Design review of a minibinder against an Imm33 domain-containing immunity protein from Bacillales

Target sequence: MIKKVKQKFICRKYGADFLSTDNKARIGVAENVNQGLLPINGLRIPPDEGTSGWFIWAGEEWCEDENFFLSHHVQHLDEWSWSENINKYLGLAPGWRFLISGDYVDVWFDEKLINTTSRK

Starting binder: NNGAGVMTREEVERFFERRHEELLAEHERVEKELAAATDEEEREKLEDKLMNLRDRIDMLRVKHLEFQAGELSTAQVAAMQ

A model of the two together, with the target as the first chain:
Amino acid sequence: MIKKVKQKFICRKYGADFLSTDNKARIGVAENVNQGLLPINGLRIPPDEGTSGWFIWAGEEWCEDENFFLSHHVQHLDEWSWSENINKYLGLAPGWRFLISGDYVDVWFDEKLINTTSRK
Amino acid sequence: NNGAGVMTREEVERFFERRHEELLAEHERVEKELAAATDEEEREKLEDKLMNLRDRIDMLRVKHLEFQAGELSTAQVAAMQ
């Protein structure tokens, strides 16, 4: 099954615009996702040069520590089993978030994410 | 009280502002190092560092906005450090 087909279906389901996530782009991934912690969280801010805009972490708390998020190329997500659970959401446009815990799924738009970039 | 895990709203705002300024300053320092670097392995490490700093700056801003919207409590921010 083609990855983009699943992603576009998810976008239709939630009423989101589709924005592809380039395999060569960078994605922020917290180390605790690989530890098997739940829930798995994702959010997308507007992409910038070389970034997908995506951040993925686990648990209910964020840590500001310099080692919490590590930047990876999107194509390397396939090395981790948890990526199977989230790949279909990675076509959601900036502003969208998801939370996954077992069979529980929540997907919503958060307009605050559109205003996060300070690059200008 | 004795400060362990307790922050006022004003202390939380100062935390976000200070950390944002610190991360921006570090990002600028690394940009200058990259501009001066000629070794390809060193340049790759500096570029990775910039992307990690970018990620930290972006997520700090997201969390600051969540706090201001009432979606993140002072206790939750105190626990993040």
């Amino acid at each position: 099954m083609i990855k983009k087909v699943k992603q576009k279906f998810i976008c239709r389901k939630y009423g989101a615009d589709f924005l592809s996530t380039d395999n060569k782009a960078r994605i922020g991934v917290a180390e605790n996702v690989n530890q098997g912690l739940l829930p798995i969280n994702g959010l997308r801010i507007p992409p910038d040069e070389g970034t997908s805009g995506w951040f993925i972490w686990a648990g209910e708390e964020w840590c500001e520590d310099e080692n919490f998020f590590l930047s990876h190329h999107v194509q390397h997500l396939d090395e981790w089993s948890w990526s199977e659970n989230i790949n279909k959401y990675l076509g959601l446009a900036p502003g969208w978030r998801f939370l996954i815990s077992g069979d529980y799924v929540d997907v919503w738009f958060d307009e605050k994410l559109i205003n996060t970039t300070s690059r200008k | 009280n004795n400060g362990a895990g307790v922050m006022t709203r004003e202390e939380v705002e100062r935390f976000f502002e200070r950390r944002h300024e610190e991360l921006l300053a570090e990002h600028e320092r690394v940009e200058k190092e990259l501009a001066a670097a000629t070794d390809e392995e060193e340049r790759e490490k500096l570029e990775d560092k910039l992307m990690n700093l970018r990620d930290r700056i972006d997520m700090l801003r997201v969390k600051h906005l969540e706090f201001q919207a009432g979606e993140l409590s002072t206790a939750q921010v105190a626990a993040m450090q």

All structures and changes in binding described here were predicted by computation, and none was checked by measurement.

1. R54V+L65R+A69V altered helix 2 of the starting binder, the first reference. R54 had grazed target D48, while L65 and A69 lay against target K112. The calculation strongly disfavored this mutant and found no reliable bound arrangement. An arginine beside that lysine may have been repelled, but the edits were not tested separately.

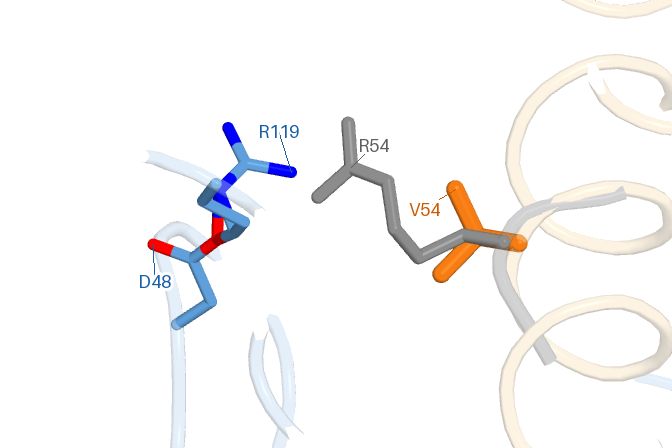
R54V overlaid on the earlier pose near target D48 and R119, with the old side chain gray, the new one orange and target residues blue. Each close-up shows one of several predicted models, with close polar atoms joined by dashes; some don't hold up in repeat predictions, and the text doesn't count them.

2. In E47D+M51G+A79R, E47 on helix 2 had lacked a steady partner, M51 had rested on target R26, and A79 on helix 3 had just reached target E61. The mutant was a better predicted binder and became the reference. D47 formed a salt bridge with target R26 and R79 with target E61, while binder N52 settled against target L70. Charge pairing and the room left by glycine could both have helped.

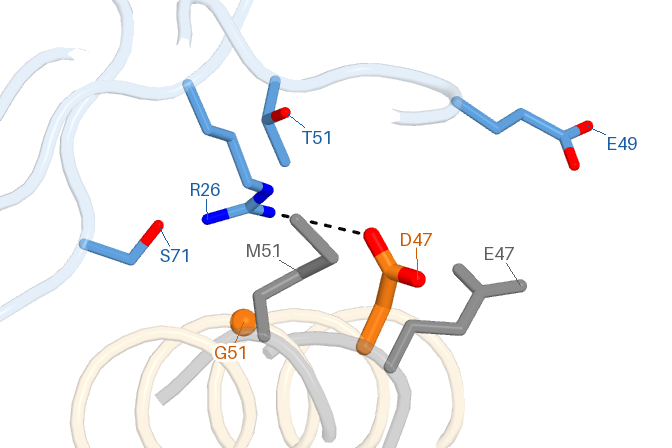
M51G and E47D with target R26, E49, T51 and S71.

3. G51N+K63M+R79N replaced the glycine skimming target R26 and S71, a helix 2 lysine lying on target W62 near target R97, and the arginine paired with target E61. It was expected to reduce affinity and was dropped. N51 leaned on target R26 and M63 stayed on target W62, but the salt bridges from binder positions 47 and 79 disappeared. Their loss plausibly outweighed any relief of repulsion from target R97.

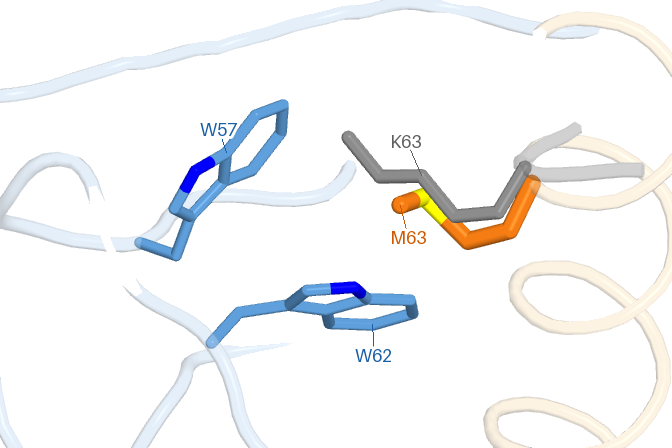
K63M beside target W57 and W62.

4. L23K+N52A+R56E changed a helix 1 leucine at the fringe of target E64 and two helix 2 residues. N52 had hydrogen-bonded to the backbone of target S71, and R56 had held target E64 by a salt bridge and a backbone hydrogen bond. This was a much poorer predicted binder, so the reference stood. K23 paired with target E64, but A52 offered no side-chain hydrogen bond and E56 moved onto target F68. An acid was probably ill suited to the acidic target loop at E64 to E66.

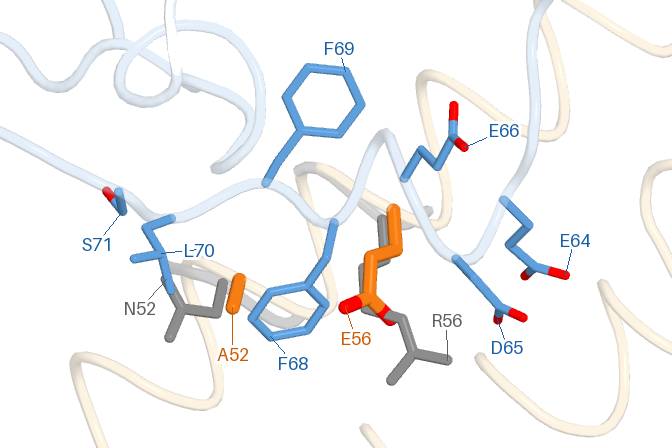
R56E and N52A with target E64, E66, F68 and S71.

5. D55A shortened a helix 2 aspartate that had pressed against target F55 and S71. The calculation favored it, and it was carried forward. A55 only brushed target F55 and F69, and binder R19 drew closer to target E64. The likely benefit was no longer burying a carboxylate against an aromatic surface, where it would shed water without gaining a countercharge.

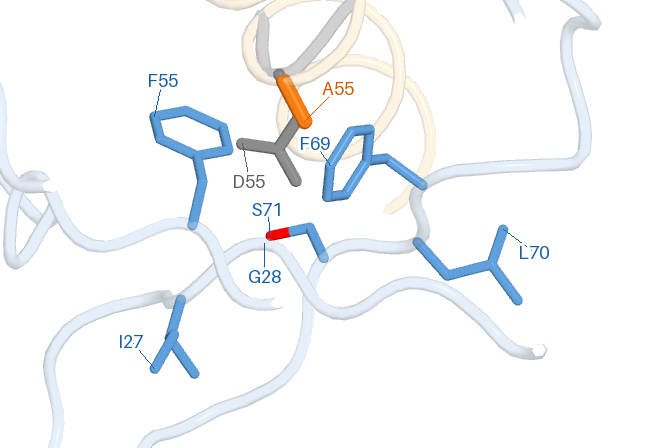
D55A among target F55, F69, L70 and S71.

6. M59R replaced the helix 2 methionine nestled among target L43, F55, W57 and F69. Expected to reduce affinity, it was not kept. R59 still reached the aromatic rings but lost target L43, and the salt bridge between binder R79 and target E61 broke. This hydrophobic patch apparently accommodated a flexible, neutral chain better than a charged one.

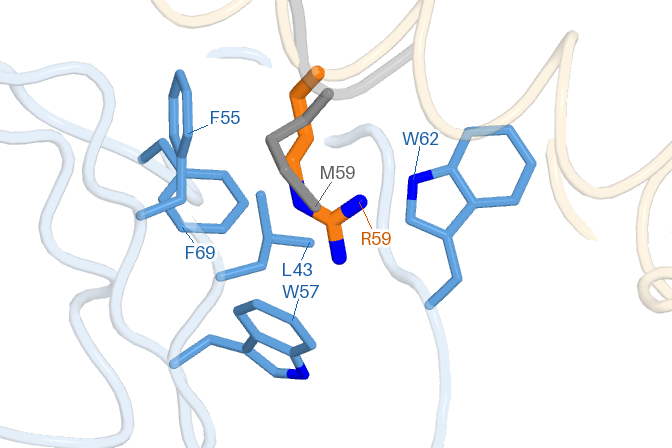
M59R with target L43, F55, W57, W62 and F69.

7. D58F+K63M+L65M lay along helix 2, where D58 had contacted target I45 and F55, K63 target W62, and L65 target K112 and T116. The mutant was strongly disfavored by the calculation and set aside. Both methionines kept the old partners, whereas F58 exchanged target F55 for L43 and binder R61 left target T116. The bulky ring may have fitted badly, though the contacts did not explain so large a decline.

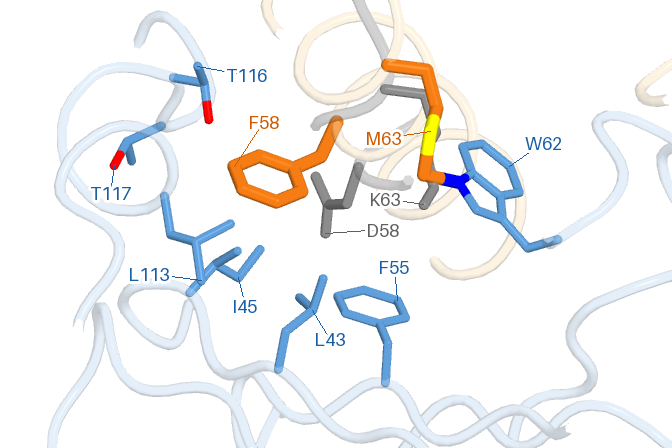
D58F and K63M near target L43, I45, F55 and W62.

8. R56K+L60N changed the helix 2 arginine that gripped target E64 and lay along target E66, together with a leucine resting on target W62. The pair was expected to enhance affinity and entered the reference. K56 hydrogen-bonded to target N67, N60 had no lasting contact, and binder A55 closed onto target F55. Binder R19 let go of target E64. Helix 2 may have seated better, but with so much contact lost, the reason remained unclear.

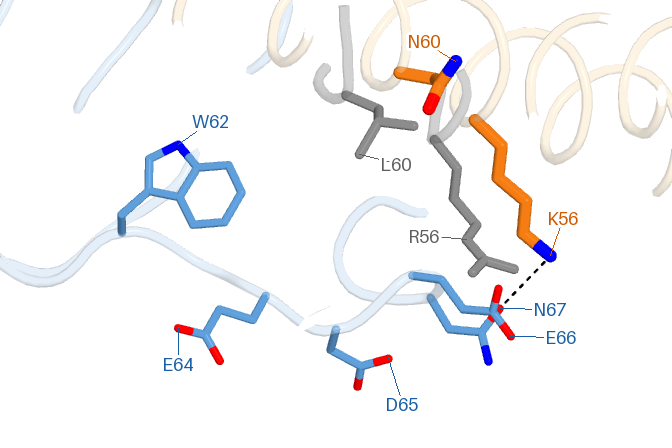
R56K and L60N beside target W62, E64, E66 and N67.

9. R54K exchanged one basic residue for another on helix 2, where the arginine lay against target T51. Predicted affinity was essentially unchanged, and the reference retained arginine. K54 kept that contact and added a salt bridge to target D48, suggesting that either long, positive side chain suited this site.

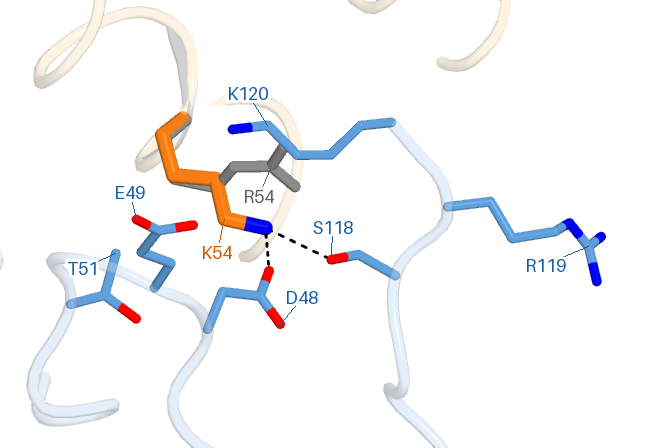
R54K near target D48, E49 and T51.

10. H20D+L65V+E66Q combined an edit on helix 1, where H20 had scarcely reached target R119, with two on helix 2. L65 had touched target K112, N115 and T116, and E66 had paired with target R97 while lying against K112. The result was a better predicted binder, adopted as the reference. D20 had no steady partner, V65 kept only target K112, and Q66 contacted target W62 and K112. Binder R54 gained a salt bridge to target D48, and binder E71 packed against target K112. Removing an acid that had started out near target D110 may have compensated for the lost salt bridge, although no edit was isolated.

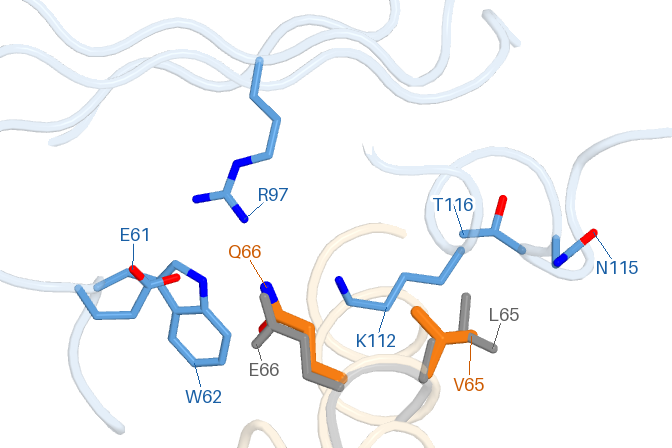
L65V and E66Q with target W62, R97, K112, N115 and T116.

11. G51S+Q66W+M80A altered the glycine near target R26 and S71, the glutamine touching target W62 and K112, and a helix 3 methionine against target E64. The calculation disfavored the combination, which was discarded. S51 hydrogen-bonded to target R26, and A80 still met target E64. W66 spread over target L43, W62, R97 and L113 and hydrogen-bonded to target D110, while binder R54 left target T51. The added bulk perhaps unsettled the helix, but the richer contacts gave no clear explanation.

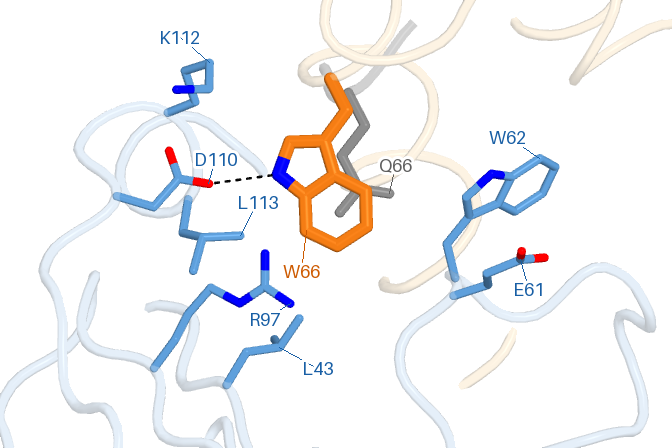
Q66W among target L43, W62, R97, D110 and L113.

12. In R19H+M59L+K63E, R19 on helix 1 had formed a salt bridge with target E66, M59 had contacted target F55, W62 and F69, and K63 had lain on target W62. A poorer predicted binder resulted, leaving the reference in place. H19 lost its partner, L59 retained the aromatic contacts, and E63 hydrogen-bonded to target W62. Giving up positive charge and adding an acid near the target's acidic loop was a plausible cause.

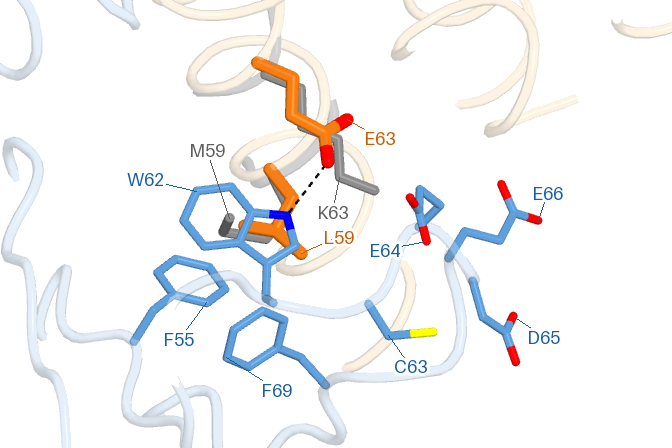
M59L and K63E with target F55, W62, E64, E66 and F69.

13. G51S+E71A changed the glycine close to target R26 and S71 and a glutamate in the loop after helix 2, which had paired with target K112 despite lying near target D110. The edits were expected to reduce affinity sharply and were not retained. No dependable complex emerged. Crowding at binder position 51, loss of the salt bridge, or both could have been responsible.

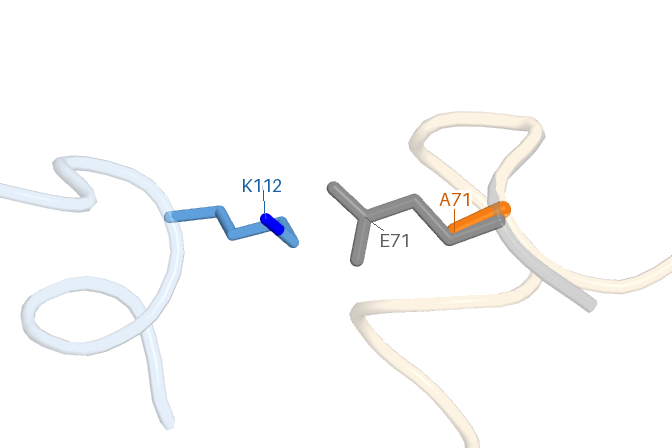
E71A overlaid on the earlier pose beside target K112.

14. N52F+A69R substituted two helix 2 residues, the asparagine bonded to the backbone of target S71 and the alanine against target K112. The calculation heavily disfavored the mutant, and it went no further. Its placement on the target was too uncertain to interpret. Phenylalanine could not supply the asparagine's hydrogen bond, and arginine would presumably have put like charge beside the target lysine.

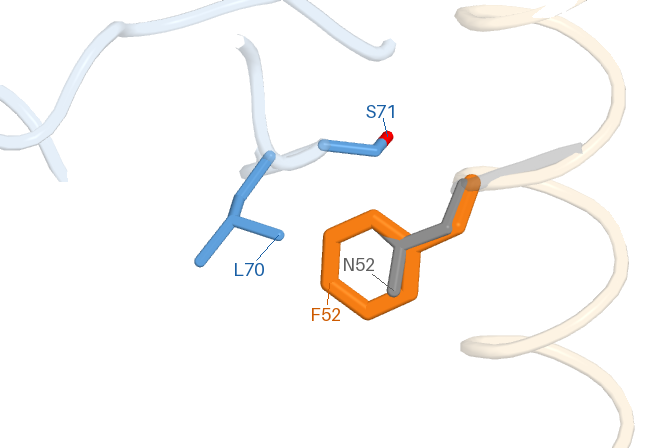
N52F overlaid on the earlier pose near target L70 and S71.

15. G51T+R54H replaced the glycine bordering target R26 and S71 and the arginine that engaged target D48 and T51. This mutant was a far poorer predicted binder and was abandoned. The binder shifted, bringing T51 onto target F55 and H54 against target I45, D48 and F55, with a hydrogen bond to D48. Binder N52, D58 and A69 lost their holds on target S71, F55 and K112, respectively. The new contacts seemed to come at the expense of the helix's overall fit.

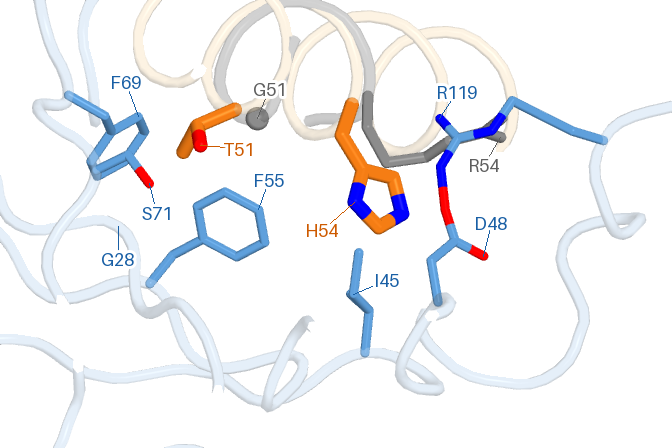
R54H and G51T with target I45, D48, F55 and S71, with the old binder overlaid on the new pose.

16. G51L changed only the helix 2 glycine that passed close to target R26 and S71. It was expected to reduce affinity greatly, so glycine stayed. L51 pushed against target G28, F55 and S71, and the binder moved. Binder N52 switched its hydrogen bond from the backbone of target S71 to that of F69, while binder R19 lost target E66. This single edit suggested there was little room at position 51, consistent with the mutants carrying asparagine, serine or threonine there.

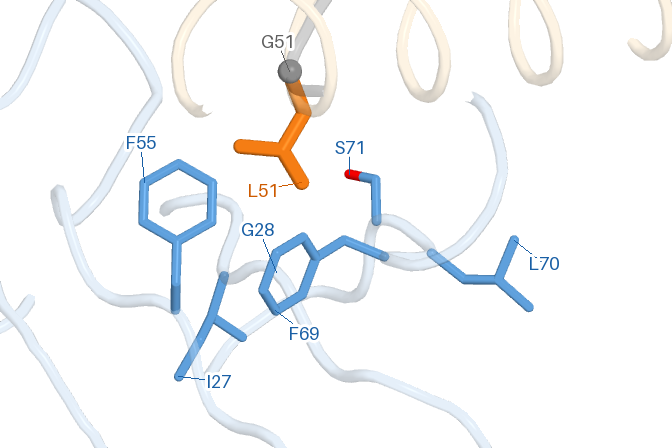
G51L among target G28, F55, F69 and S71, with the old binder overlaid on the new pose.

17. R61L+V62I+E71A involved R61 and V62 on helix 2 and the loop glutamate paired with target K112. R61 had rested on target T116, and V62 had lightly touched target L43, I45, L113 and T116. Strongly disfavored by the calculation, the mutant was passed over. L61 contacted target T116 and R119 and I62 met target I45 and W62, but A71 had no partner. As in mutant 13, losing the salt bridge may have mattered, though other edits accompanied it both times.

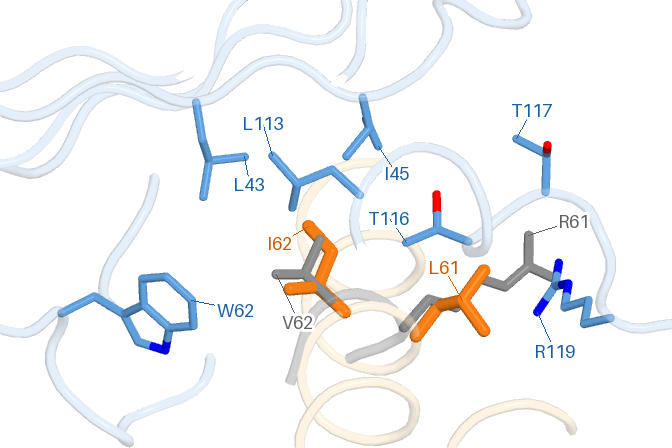
V62I and R61L near target I45, W62, T116 and R119.

18. R19K replaced the helix 1 arginine paired with target E66. The calculation showed no appreciable preference, and the reference was left as it was. K19 made the same salt bridge, implying that the charge mattered more than which basic group carried it.

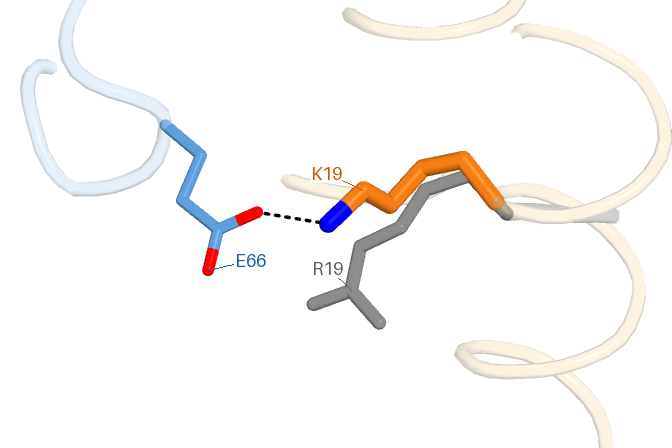
R19K beside target E66.

19. M59L+K63F+M80R changed the methionine among target F55, W62 and F69, the lysine on target W62, and the helix 3 methionine against target E64. It proved a much poorer predicted binder and was not adopted. Each new residue kept the old partners, and R80 made no salt bridge, so the contacts left the decline unexplained. Leucine's branched shape or the loss of the lysine's charge may have contributed.

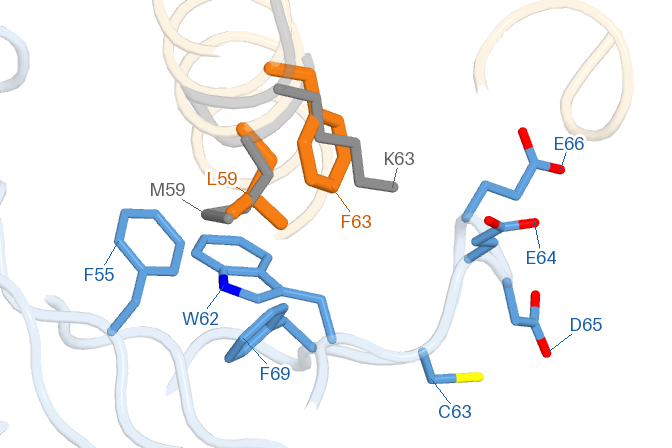
M59L and K63F with target F55, W62, E64 and F69.

The best design overall was mutant 10, which carried H20D+E47D+M51G+D55A+R56K+L60N+L65V+E66Q+A79R. It was a far better predicted binder than the starting design, with a confidently modelled interface.

Final binder: NNGAGVMTREEVERFFERRDEELLAEHERVEKELAAATDEEEREKLDDKLGNLRAKIDMNRVKHVQFQAGELSTAQVARMQ

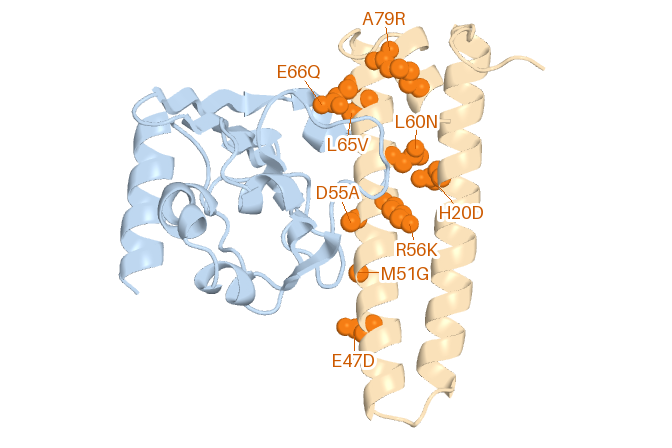
The final complex, with the target pale blue, the binder pale orange and side chains that differ from the start shown as orange spheres.

The predictions favored a binder whose helix 2 lay close against the target's aromatic patch of F55, W62 and F69. That meant glycine at binder position 51, alanine in place of aspartate at 55, and a flexible, neutral methionine at 59. These positions had the firmest evidence, since each was tested by a single edit.

Around that center, the favored designs matched the target's polar groups. Binder D47 and D48 paired with target R26, binder N52 bonded to the backbone of target S71, and binder K56 reached target N67. Arginine or lysine served equally at binder positions 19 and 54, facing target E66 and D48. Binder K63 and neutral Q66 lay on target W62, while compact V65 and A69 and acidic E71 surrounded target K112. Most of these preferences were less certain, because they came from combined edits or from residues never varied.

The calculations argued against bulk at binder position 51 and against charge at 55 or 59. More tentatively, they disfavored acids facing the target's E64 to E66 loop, arginine beside target K112, and replacement of binder N52, K63 or E71. Enlarging side chains to gain contact did not by itself improve predicted affinity.